The target is the SCP2 domain-containing protein from Chironomus, and the binder is a minibinder of 64 residues.

Target sequence: MGLISEAEAFPKIQARLDKVDPNNQKVVHVFKLKIQQNGAIVKTMMLDLVKIKFYEGDEEAECTLVLDDALLNDIVFKRTDGMEELKDGRLVVEGNVELLMKLKEALSGPPPS

Starting binder sequence: NPPRDGEFAVPVTVRSPAGIVTVRLLPDADPAETPRERERKTRYYANLAREMAERKLERIAAAQ

Modelled complex:
């Protein structure tokens, strides 16, 4: 059982982390991604922007995102900003919702305001 | 979940014949925000929470 995001989004996330300048980092928080396939969580990933690491794990996070594999891929490749999915429940946020907004800004390129 | 230090809760409850839904968002309580900025932030997340609750009620109604 393979995830599309594992082949596509994961390498892109890691490549972005490799380019992070820790002296000029806008989002310094711990995120967790619970990736669903066929209605079940099949993989949990830590996006730790304090240590600047992306790895499989299930640790504490300030903001947890629960979403389908395809949606994660679409967000990472900017096919959606995720807001409609948040409103209709395809994207679930646990914890600090404003951190999601900050993460979206950081992933889309322009600095968050 | 209770808000962490530096967060505040924005709860919105929507009632309909299909049920009752509460959406509770936890934005930042930034100490640098003016009262006007805090009020605008609160309104923004209340509107978002209301839309999320309304759409959840629509899904509940469609499933009945």
């Amino acid at each position: 059982m393979g995830l599309i995001s594992e082949a596509e989004a994961f390498p892109k996330i890691q490549a972005r982390l490799d380019k992070v300048d820790p002296n000029n980092q806008k989002v310094v928080h711990v995120f967790k991604l619970k990736i669903q396939q066929n209605g079940a969580i099949v993989k949990t990933m830590m996006l730790d922007l304090v240590k600047i690491k992306f790895y499989e794990g299930d640790e504490e996070a300030e903001c947890t995102l629960v979403l389908d594999d395809a949606l994660l891929n679409d967000i990472v490749f900017k096919r959606t900003d995720g807001m409609e999915e948040l409103k209709d429940g395809r994207l679930v946020v646990e914890g600090n919702v404003e951190l999601l907004m900050k993460l979206k800004e950081a992933l889309s390129g322009p600095p968050p305001s | 979940n209770p808000p962490r230090d530096g967060e505040f809760a924005v709860p919105v409850t929507v009632r309909s014949p299909a049920g009752i839904v509460t959406v509770r968002l936890l934005p930042d309580a930034d100490p640098a925000e003016t009262p006007r900025e805090r009020e605008r932030k609160t309104r923004y997340y209340a509107n978002l929470a209301r839309e999320m609750a309304e759409r959840k009620l629509e899904r509940i109604a469609a499933a009945q």

Every structure and outcome described here is computed, not measured: binding was judged from modelled complexes and the confidence placed in their interfaces.

The first round tests R4D + Y45H on the starting design. R4 sits in a loop near the binder's N-terminus, where it makes only slight contact with target residues A61 and E62. Y45, on the binder's first helix, lies against V97 and M101 of the target. Computed for R4D + Y45H: much weaker binding to the target. The model no longer settles on a reliable placement, so no new contacts can be read. Aspartate puts a negative charge near the target's acidic E62, which may contribute, but the pair cannot be separated here. The starting design remains the working design.

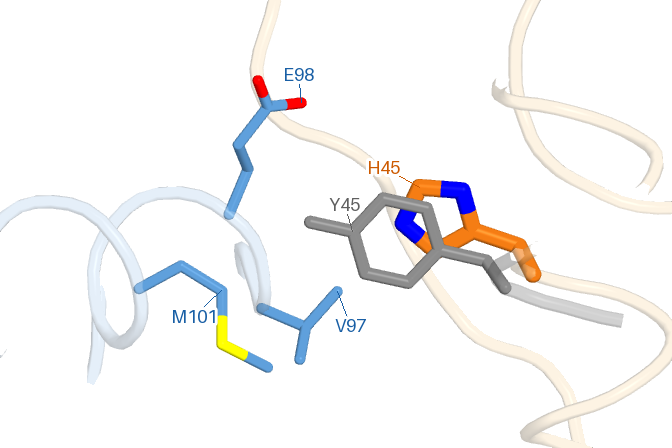
Close-up of Y45H laid onto the earlier design's pose, with the old side chain gray, the new one orange and target residues V97, E98 and M101 blue. Here and below, any dashes link polar atoms that lie close in one sampled model; only those that persist from model to model count as bonds in the text.

The next round tries L25V + R59K. L25, on the second strand, rests against V97 of the target. R59, near the end of the helix, uses its side chain to hydrogen-bond the backbone of target residue D88. Against the target, the L25V + R59K variant is predicted to perform far worse than the running best. Neither new residue has a dependable set of contacts in the model. Valine offers less hydrophobic surface than leucine, a possible factor, while lysine keeps arginine's positive charge; which replacement does the damage is not resolved. The working design is unchanged.

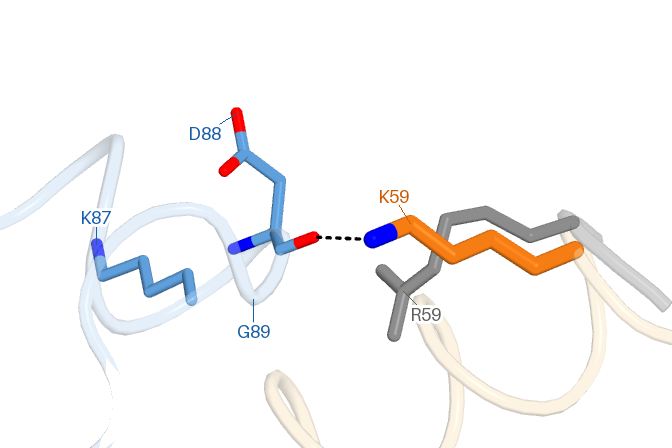
Close-up of R59K, with target residues K87, D88 and G89 drawn.

L48Q is a single replacement on the helix. L48 packs against M83 and K87 of the target, covering them with a purely hydrophobic side chain, and glutamine is of broadly similar length but polar. Entry — L48Q, binder against the target: a large predicted regression from the running best. The modelled complex loses its defined arrangement, leaving no contacts to compare. The likely reason is polarity, since an amide is a poor substitute for a hydrophobic side chain against M83. The starting design is kept.

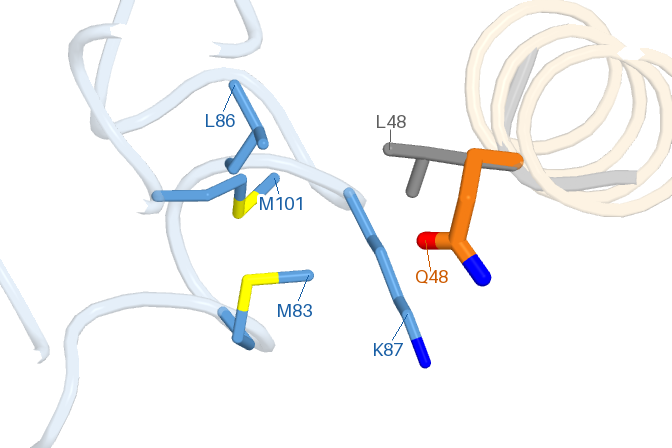
Close-up of L48Q laid onto the earlier design's pose, with target residues M83, L86, K87 and M101 drawn.

D28T concerns the second strand. D28 hydrogen-bonds N96 of the target, and its backbone hydrogen-bonds E98. Its acidic side chain also forms a salt bridge with K102, yet lies close to the like-charged E98. The D28T substitution is predicted to enhance affinity for the target. T28 keeps the hydrogen bond to N96 and the backbone hydrogen bond to E98, but gives up the salt bridge with K102. Relief from the repulsion between two acidic residues probably outweighs that lost pairing. The design carrying T28 becomes the working design, and later rounds build on it.

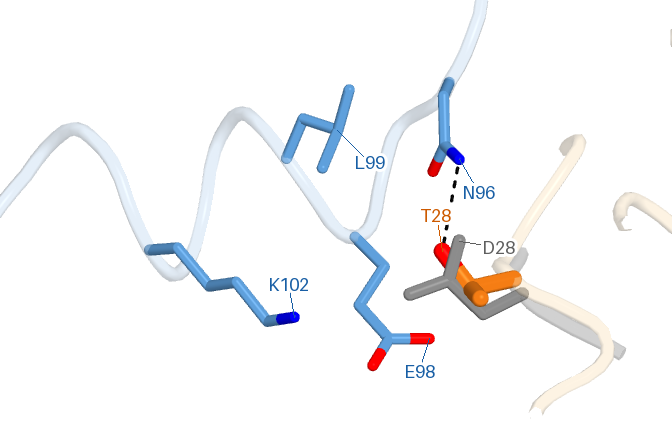
Close-up of D28T, with target residues N96, E98, L99 and K102 drawn.

R4P returns to the N-terminal loop. In the new working design, R4 forms a salt bridge with E60 of the target, and its side chain hydrogen-bonds the backbone of A61. R4P vs. the running best: much weaker, as predicted. P4 holds no lasting contact with the target. Elsewhere, L25 loses its packing on V97 and L26 its packing on G95, while R55 gains a salt bridge with D88. Proline has no charge to offer E60, which probably accounts for at least part of the loss. R4 stays in the working design.

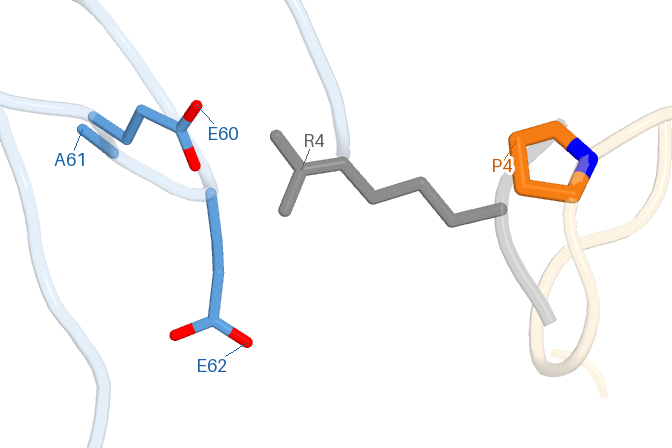
Close-up of R4P, with target residues E60, A61 and E62 drawn.

T28A tests the residue adopted two rounds earlier. T28 hydrogen-bonds N96 of the target, and its backbone hydrogen-bonds E98. Alanine is smaller and has no hydroxyl group. Computed for T28A: much weaker binding to the target. The prediction gives no trustworthy pose, so the fate of either hydrogen bond is unknown. The missing hydroxyl is the likeliest cause, because an alanine side chain cannot hydrogen-bond N96. T28 is retained.

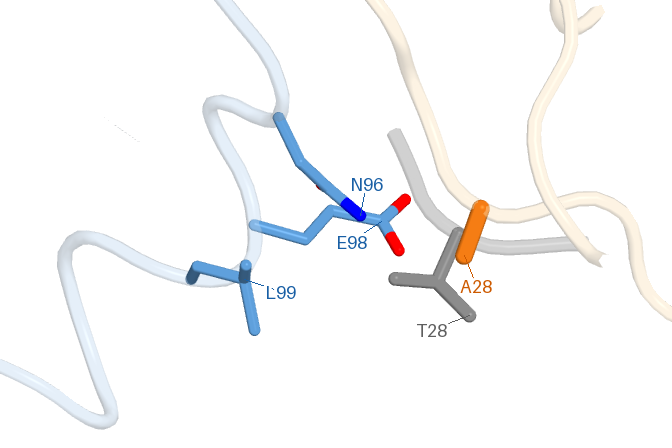
Close-up of T28A, with target residues N96, E98 and L99 drawn.

K41S + Y45H changes two helix residues that meet the same part of the target. K41 forms a salt bridge with E98, and Y45 packs on V97 and E98. Serine is short and uncharged; histidine is smaller than tyrosine and more polar. Against the target, the K41S + Y45H variant is predicted to perform far worse than the running best. No stable interface emerges from the model. Loss of the positive charge facing E98 may be part of the reason, though the two replacements cannot be told apart. Both original residues remain in the working design.

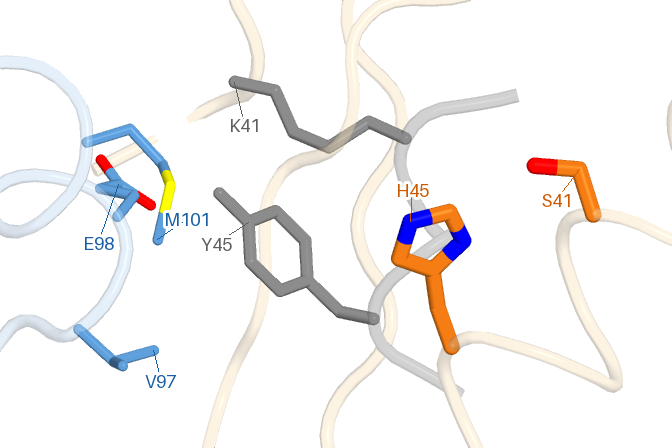
Close-up of Y45H and K41S, with target residues V97, E98 and M101 drawn.

Y44I involves a helix residue at the margin of the interface. Y44 only grazes M83 and M101 of the target, and isoleucine replaces its aromatic ring with a smaller aliphatic side chain. Entry — Y44I, binder against the target: a large predicted regression from the running best. I44 has no persistent target contact, but T28 now packs on E98 and R55 gains a salt bridge with D88. The contacts do not explain so large a drop, given how little Y44 touched beforehand. The working design keeps Y44.

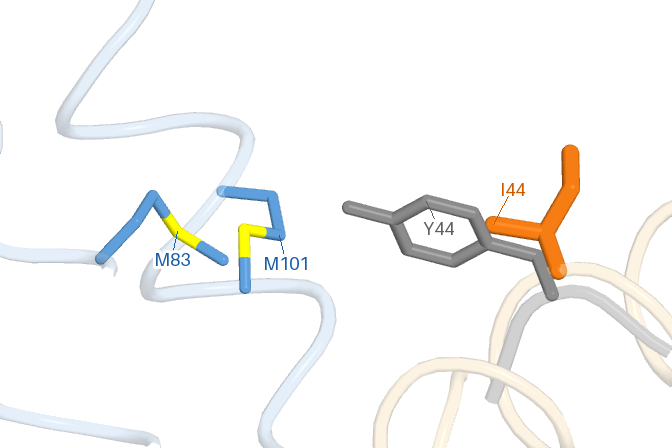
Close-up of Y44I, with target residues M83 and M101 drawn.

L25F + L48Y places an aromatic residue at each of two leucine positions. L25 packs on V97 of the target from the second strand, while L48 packs on M83 and K87 from the helix. The L25F + L48Y substitution is predicted to reduce affinity for the target sharply. The model cannot place the binder with confidence, and neither aromatic residue has contacts that can be trusted. Both new side chains are bulkier than leucine, so crowding is a reasonable suspicion, but the round does not show at which position. Both leucines stay.

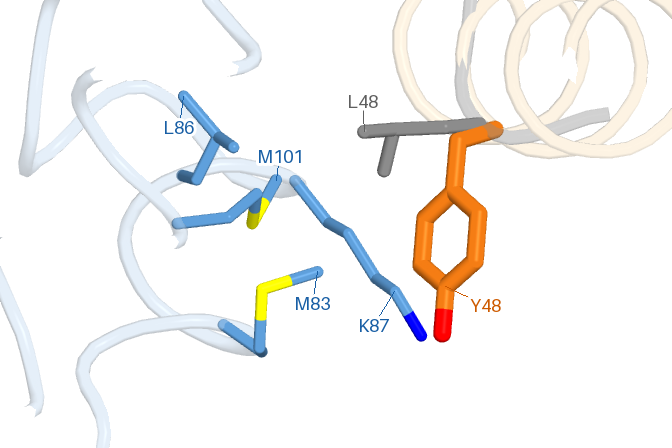
Close-up of L48Y laid onto the earlier design's pose, with target residues M83, L86, K87 and M101 drawn.

R59E reverses the charge near the end of the helix. The side chain of R59 hydrogen-bonds the backbone of D88, a target residue that is itself acidic. R59E vs. the running best: much weaker, as predicted. The variant yields no well-defined complex from which a replacement contact could be read. Glutamate would bring a second negative charge close to D88, and repulsion between them is the probable reason. The working design continues with R59.

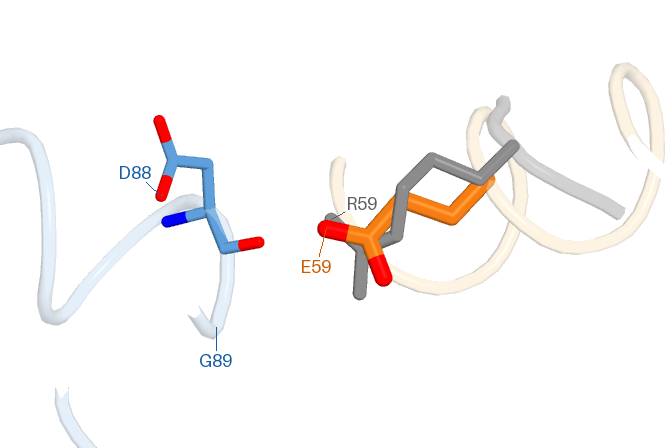
Close-up of R59E laid onto the earlier design's pose, with target residues D88 and G89 drawn.

L48A keeps the helix position hydrophobic but makes its side chain much smaller. L48 packs on M83 and K87 of the target, as it did when glutamine was tried here. Computed for L48A: much weaker binding to the target. Once again the modelled binder finds no settled position. Alanine probably covers too little of the surface that leucine occupies, which suggests that hydrophobic character without sufficient size is not enough. L48 is kept.

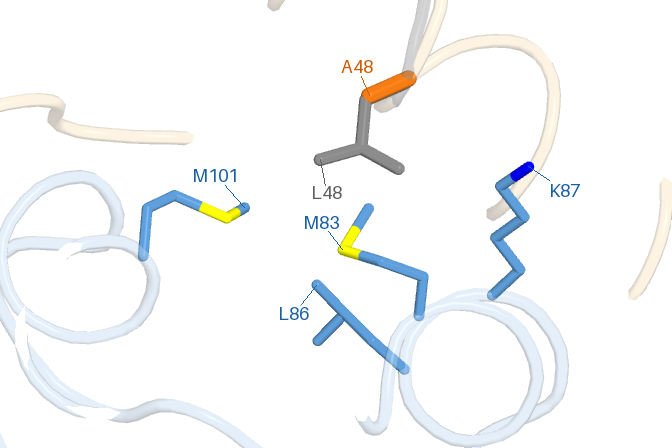
Close-up of L48A laid onto the earlier design's pose, with target residues M83, L86, K87 and M101 drawn.

E51Y replaces a charged helix residue with a large aromatic one. E51 both packs on K87 of the target and forms a salt bridge with it. Against the target, the E51Y variant is predicted to perform far worse than the running best. The interface is not resolved well enough to say what Y51 touches. Tyrosine normally carries no charge, so the loss of an acidic partner for K87 is the likely reason. E51 remains in place.

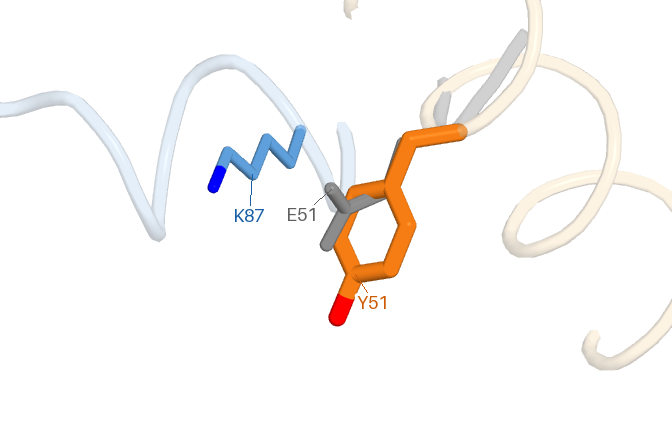
Close-up of E51Y laid onto the earlier design's pose, with target residue K87 drawn.

E51P tests the same position, where glutamate packs on K87 and pairs with its positive charge. Entry — E51P, binder against the target: a large predicted regression from the running best. The model offers no credible docked arrangement and so no contacts for P51. Like tyrosine, proline lacks the negative charge that K87 meets in the working design, which may explain the result; proline is also generally unfavorable inside a helix. The working design is unchanged.

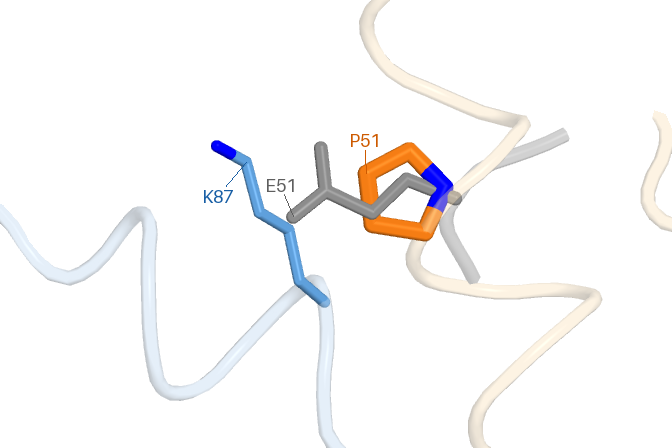
Close-up of E51P laid onto the earlier design's pose, with target residue K87 drawn.

K41R + E51K combines a conservative replacement with a charge reversal. K41 forms a salt bridge with E98 of the target, and E51 forms one with K87 while packing on it. Arginine preserves the positive charge at position 41, whereas lysine inverts the charge at position 51. The K41R + E51K substitution is predicted to reduce affinity for the target sharply. No firm pose results. Placing lysine opposite K87 would set two positive charges against each other, a plausible cause, although the share due to K41R is unknown. Neither replacement is adopted.

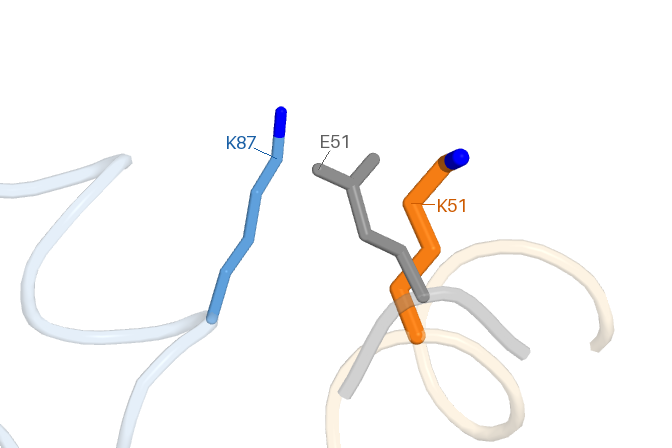
Close-up of E51K, with target residue K87 drawn.

P27V + R40E pairs a strand residue with a helix residue. P27 packs on V97 of the target, next to T28. R40 has no lasting contact with the target, and glutamate reverses its charge. P27V + R40E vs. the running best: stronger, as predicted. V27 packs on E98 instead of V97, while E40 still makes no steady contact. K41 now packs on E98, and R55 comes close to the like-charged K87. The added packing around E98 may help, but the gain cannot be assigned to either replacement. V27 and E40 join T28 in the working design.

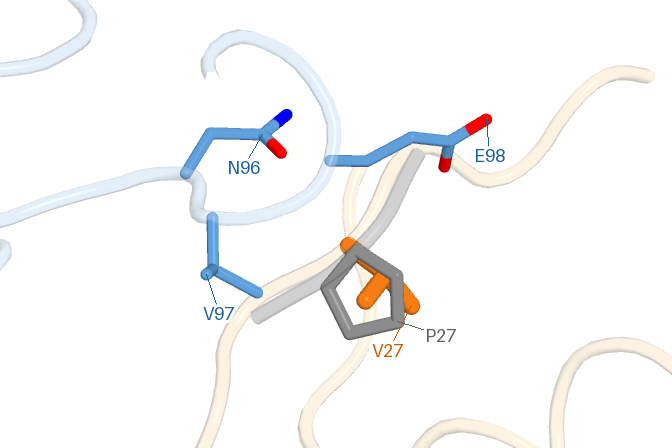
Close-up of P27V, with target residues N96, V97 and E98 drawn.

T28S makes a small change on the second strand. T28 hydrogen-bonds N96 of the target, and its backbone hydrogen-bonds E98. Serine retains the hydroxyl but lacks threonine's methyl group. Computed for T28S: essentially unaltered binding to the target. S28 keeps both hydrogen bonds. The shared hydroxyl probably explains the equivalence, and the extra methyl appears to matter little. With no predicted advantage to serine, the working design keeps T28.

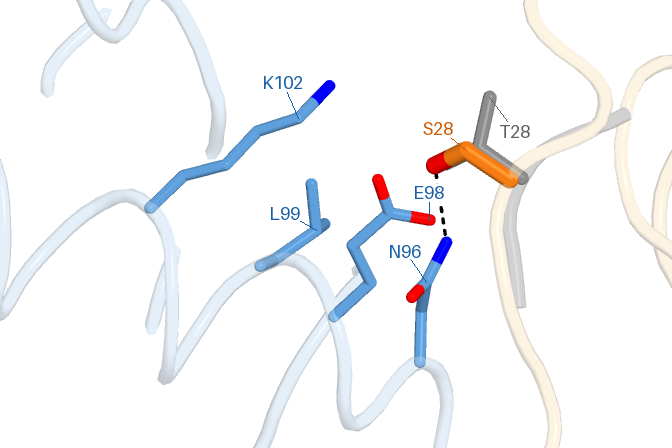
Close-up of T28S, with target residues N96, E98, L99 and K102 drawn.

K41R + E51L again keeps a positive charge at position 41, but now puts a hydrophobic residue at position 51. K41 packs on E98 of the target and forms a salt bridge with it; E51 packs on K87 and forms a salt bridge there. Against the target, the K41R + E51L variant is predicted to perform far worse than the running best. R41 keeps the salt bridge but not the packing, and L51 keeps the packing but not the salt bridge. Y45 also loses its contact with M101, and E33 no longer sits near the like-charged E98. The missing charge pair with K87 is a likely contributor, though the effects of the two replacements remain mixed. Neither is carried forward.

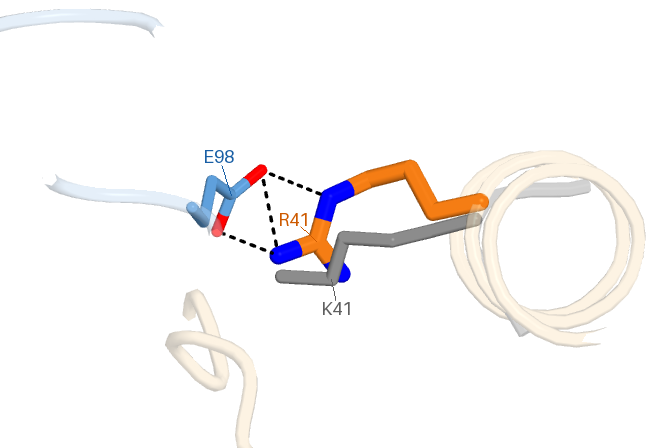
Close-up of K41R, with target residue E98 drawn.

The best design overall is therefore the one carrying P27V + D28T + R40E, and it is predicted to bind far better than the starting design.

Final binder sequence: NPPRDGEFAVPVTVRSPAGIVTVRLLVTADPAETPREREEKTRYYANLAREMAERKLERIAAAQ

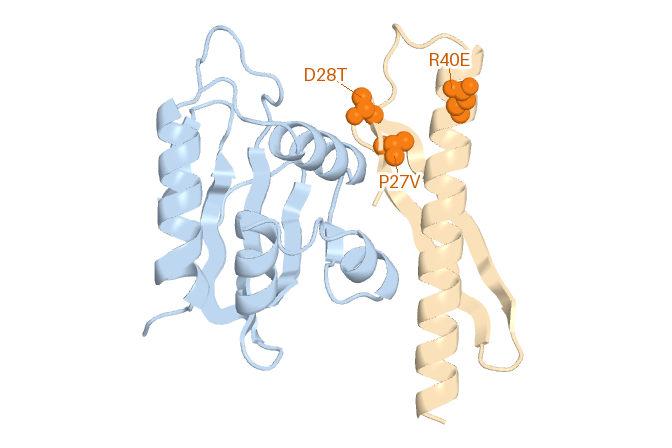
The whole final complex, with the target pale blue, the binder pale orange and the side chains that differ from the start shown as orange spheres.

The predictions favor a binder that matches this target's charges around a hydrophobic center. On the helix, position 48 calls for leucine against M83 and K87: glutamine and alanine each fail alone, and tyrosine fails in combination. Position 51 favors glutamate opposite K87, and every replacement tried there accompanies a large predicted loss. At the binder's two ends, R4 suits acidic E60 and R59 suits the backbone of D88 beside its acidic side chain. Proline at 4 and glutamate at 59 are each strongly unfavorable alone, while R59K was tested only alongside L25V.

On the strand, position 28 favors a small side chain with a hydroxyl that can hydrogen-bond N96. Threonine and serine are predicted to be equivalent, alanine is much worse, and aspartate is less favorable near E98. Valine at 27 is supported only together with glutamate at 40.

Other lessons are less certain. L25, K41 and Y45 make sensible contacts with V97, E98 and their surroundings, but were only ever changed in pairs. Y44 appears important for reasons its contacts do not reveal. The predictions therefore advise against acidic side chains facing E60, D88 or E98, against losing the negative charge opposite K87, and against polar or undersized residues at position 48.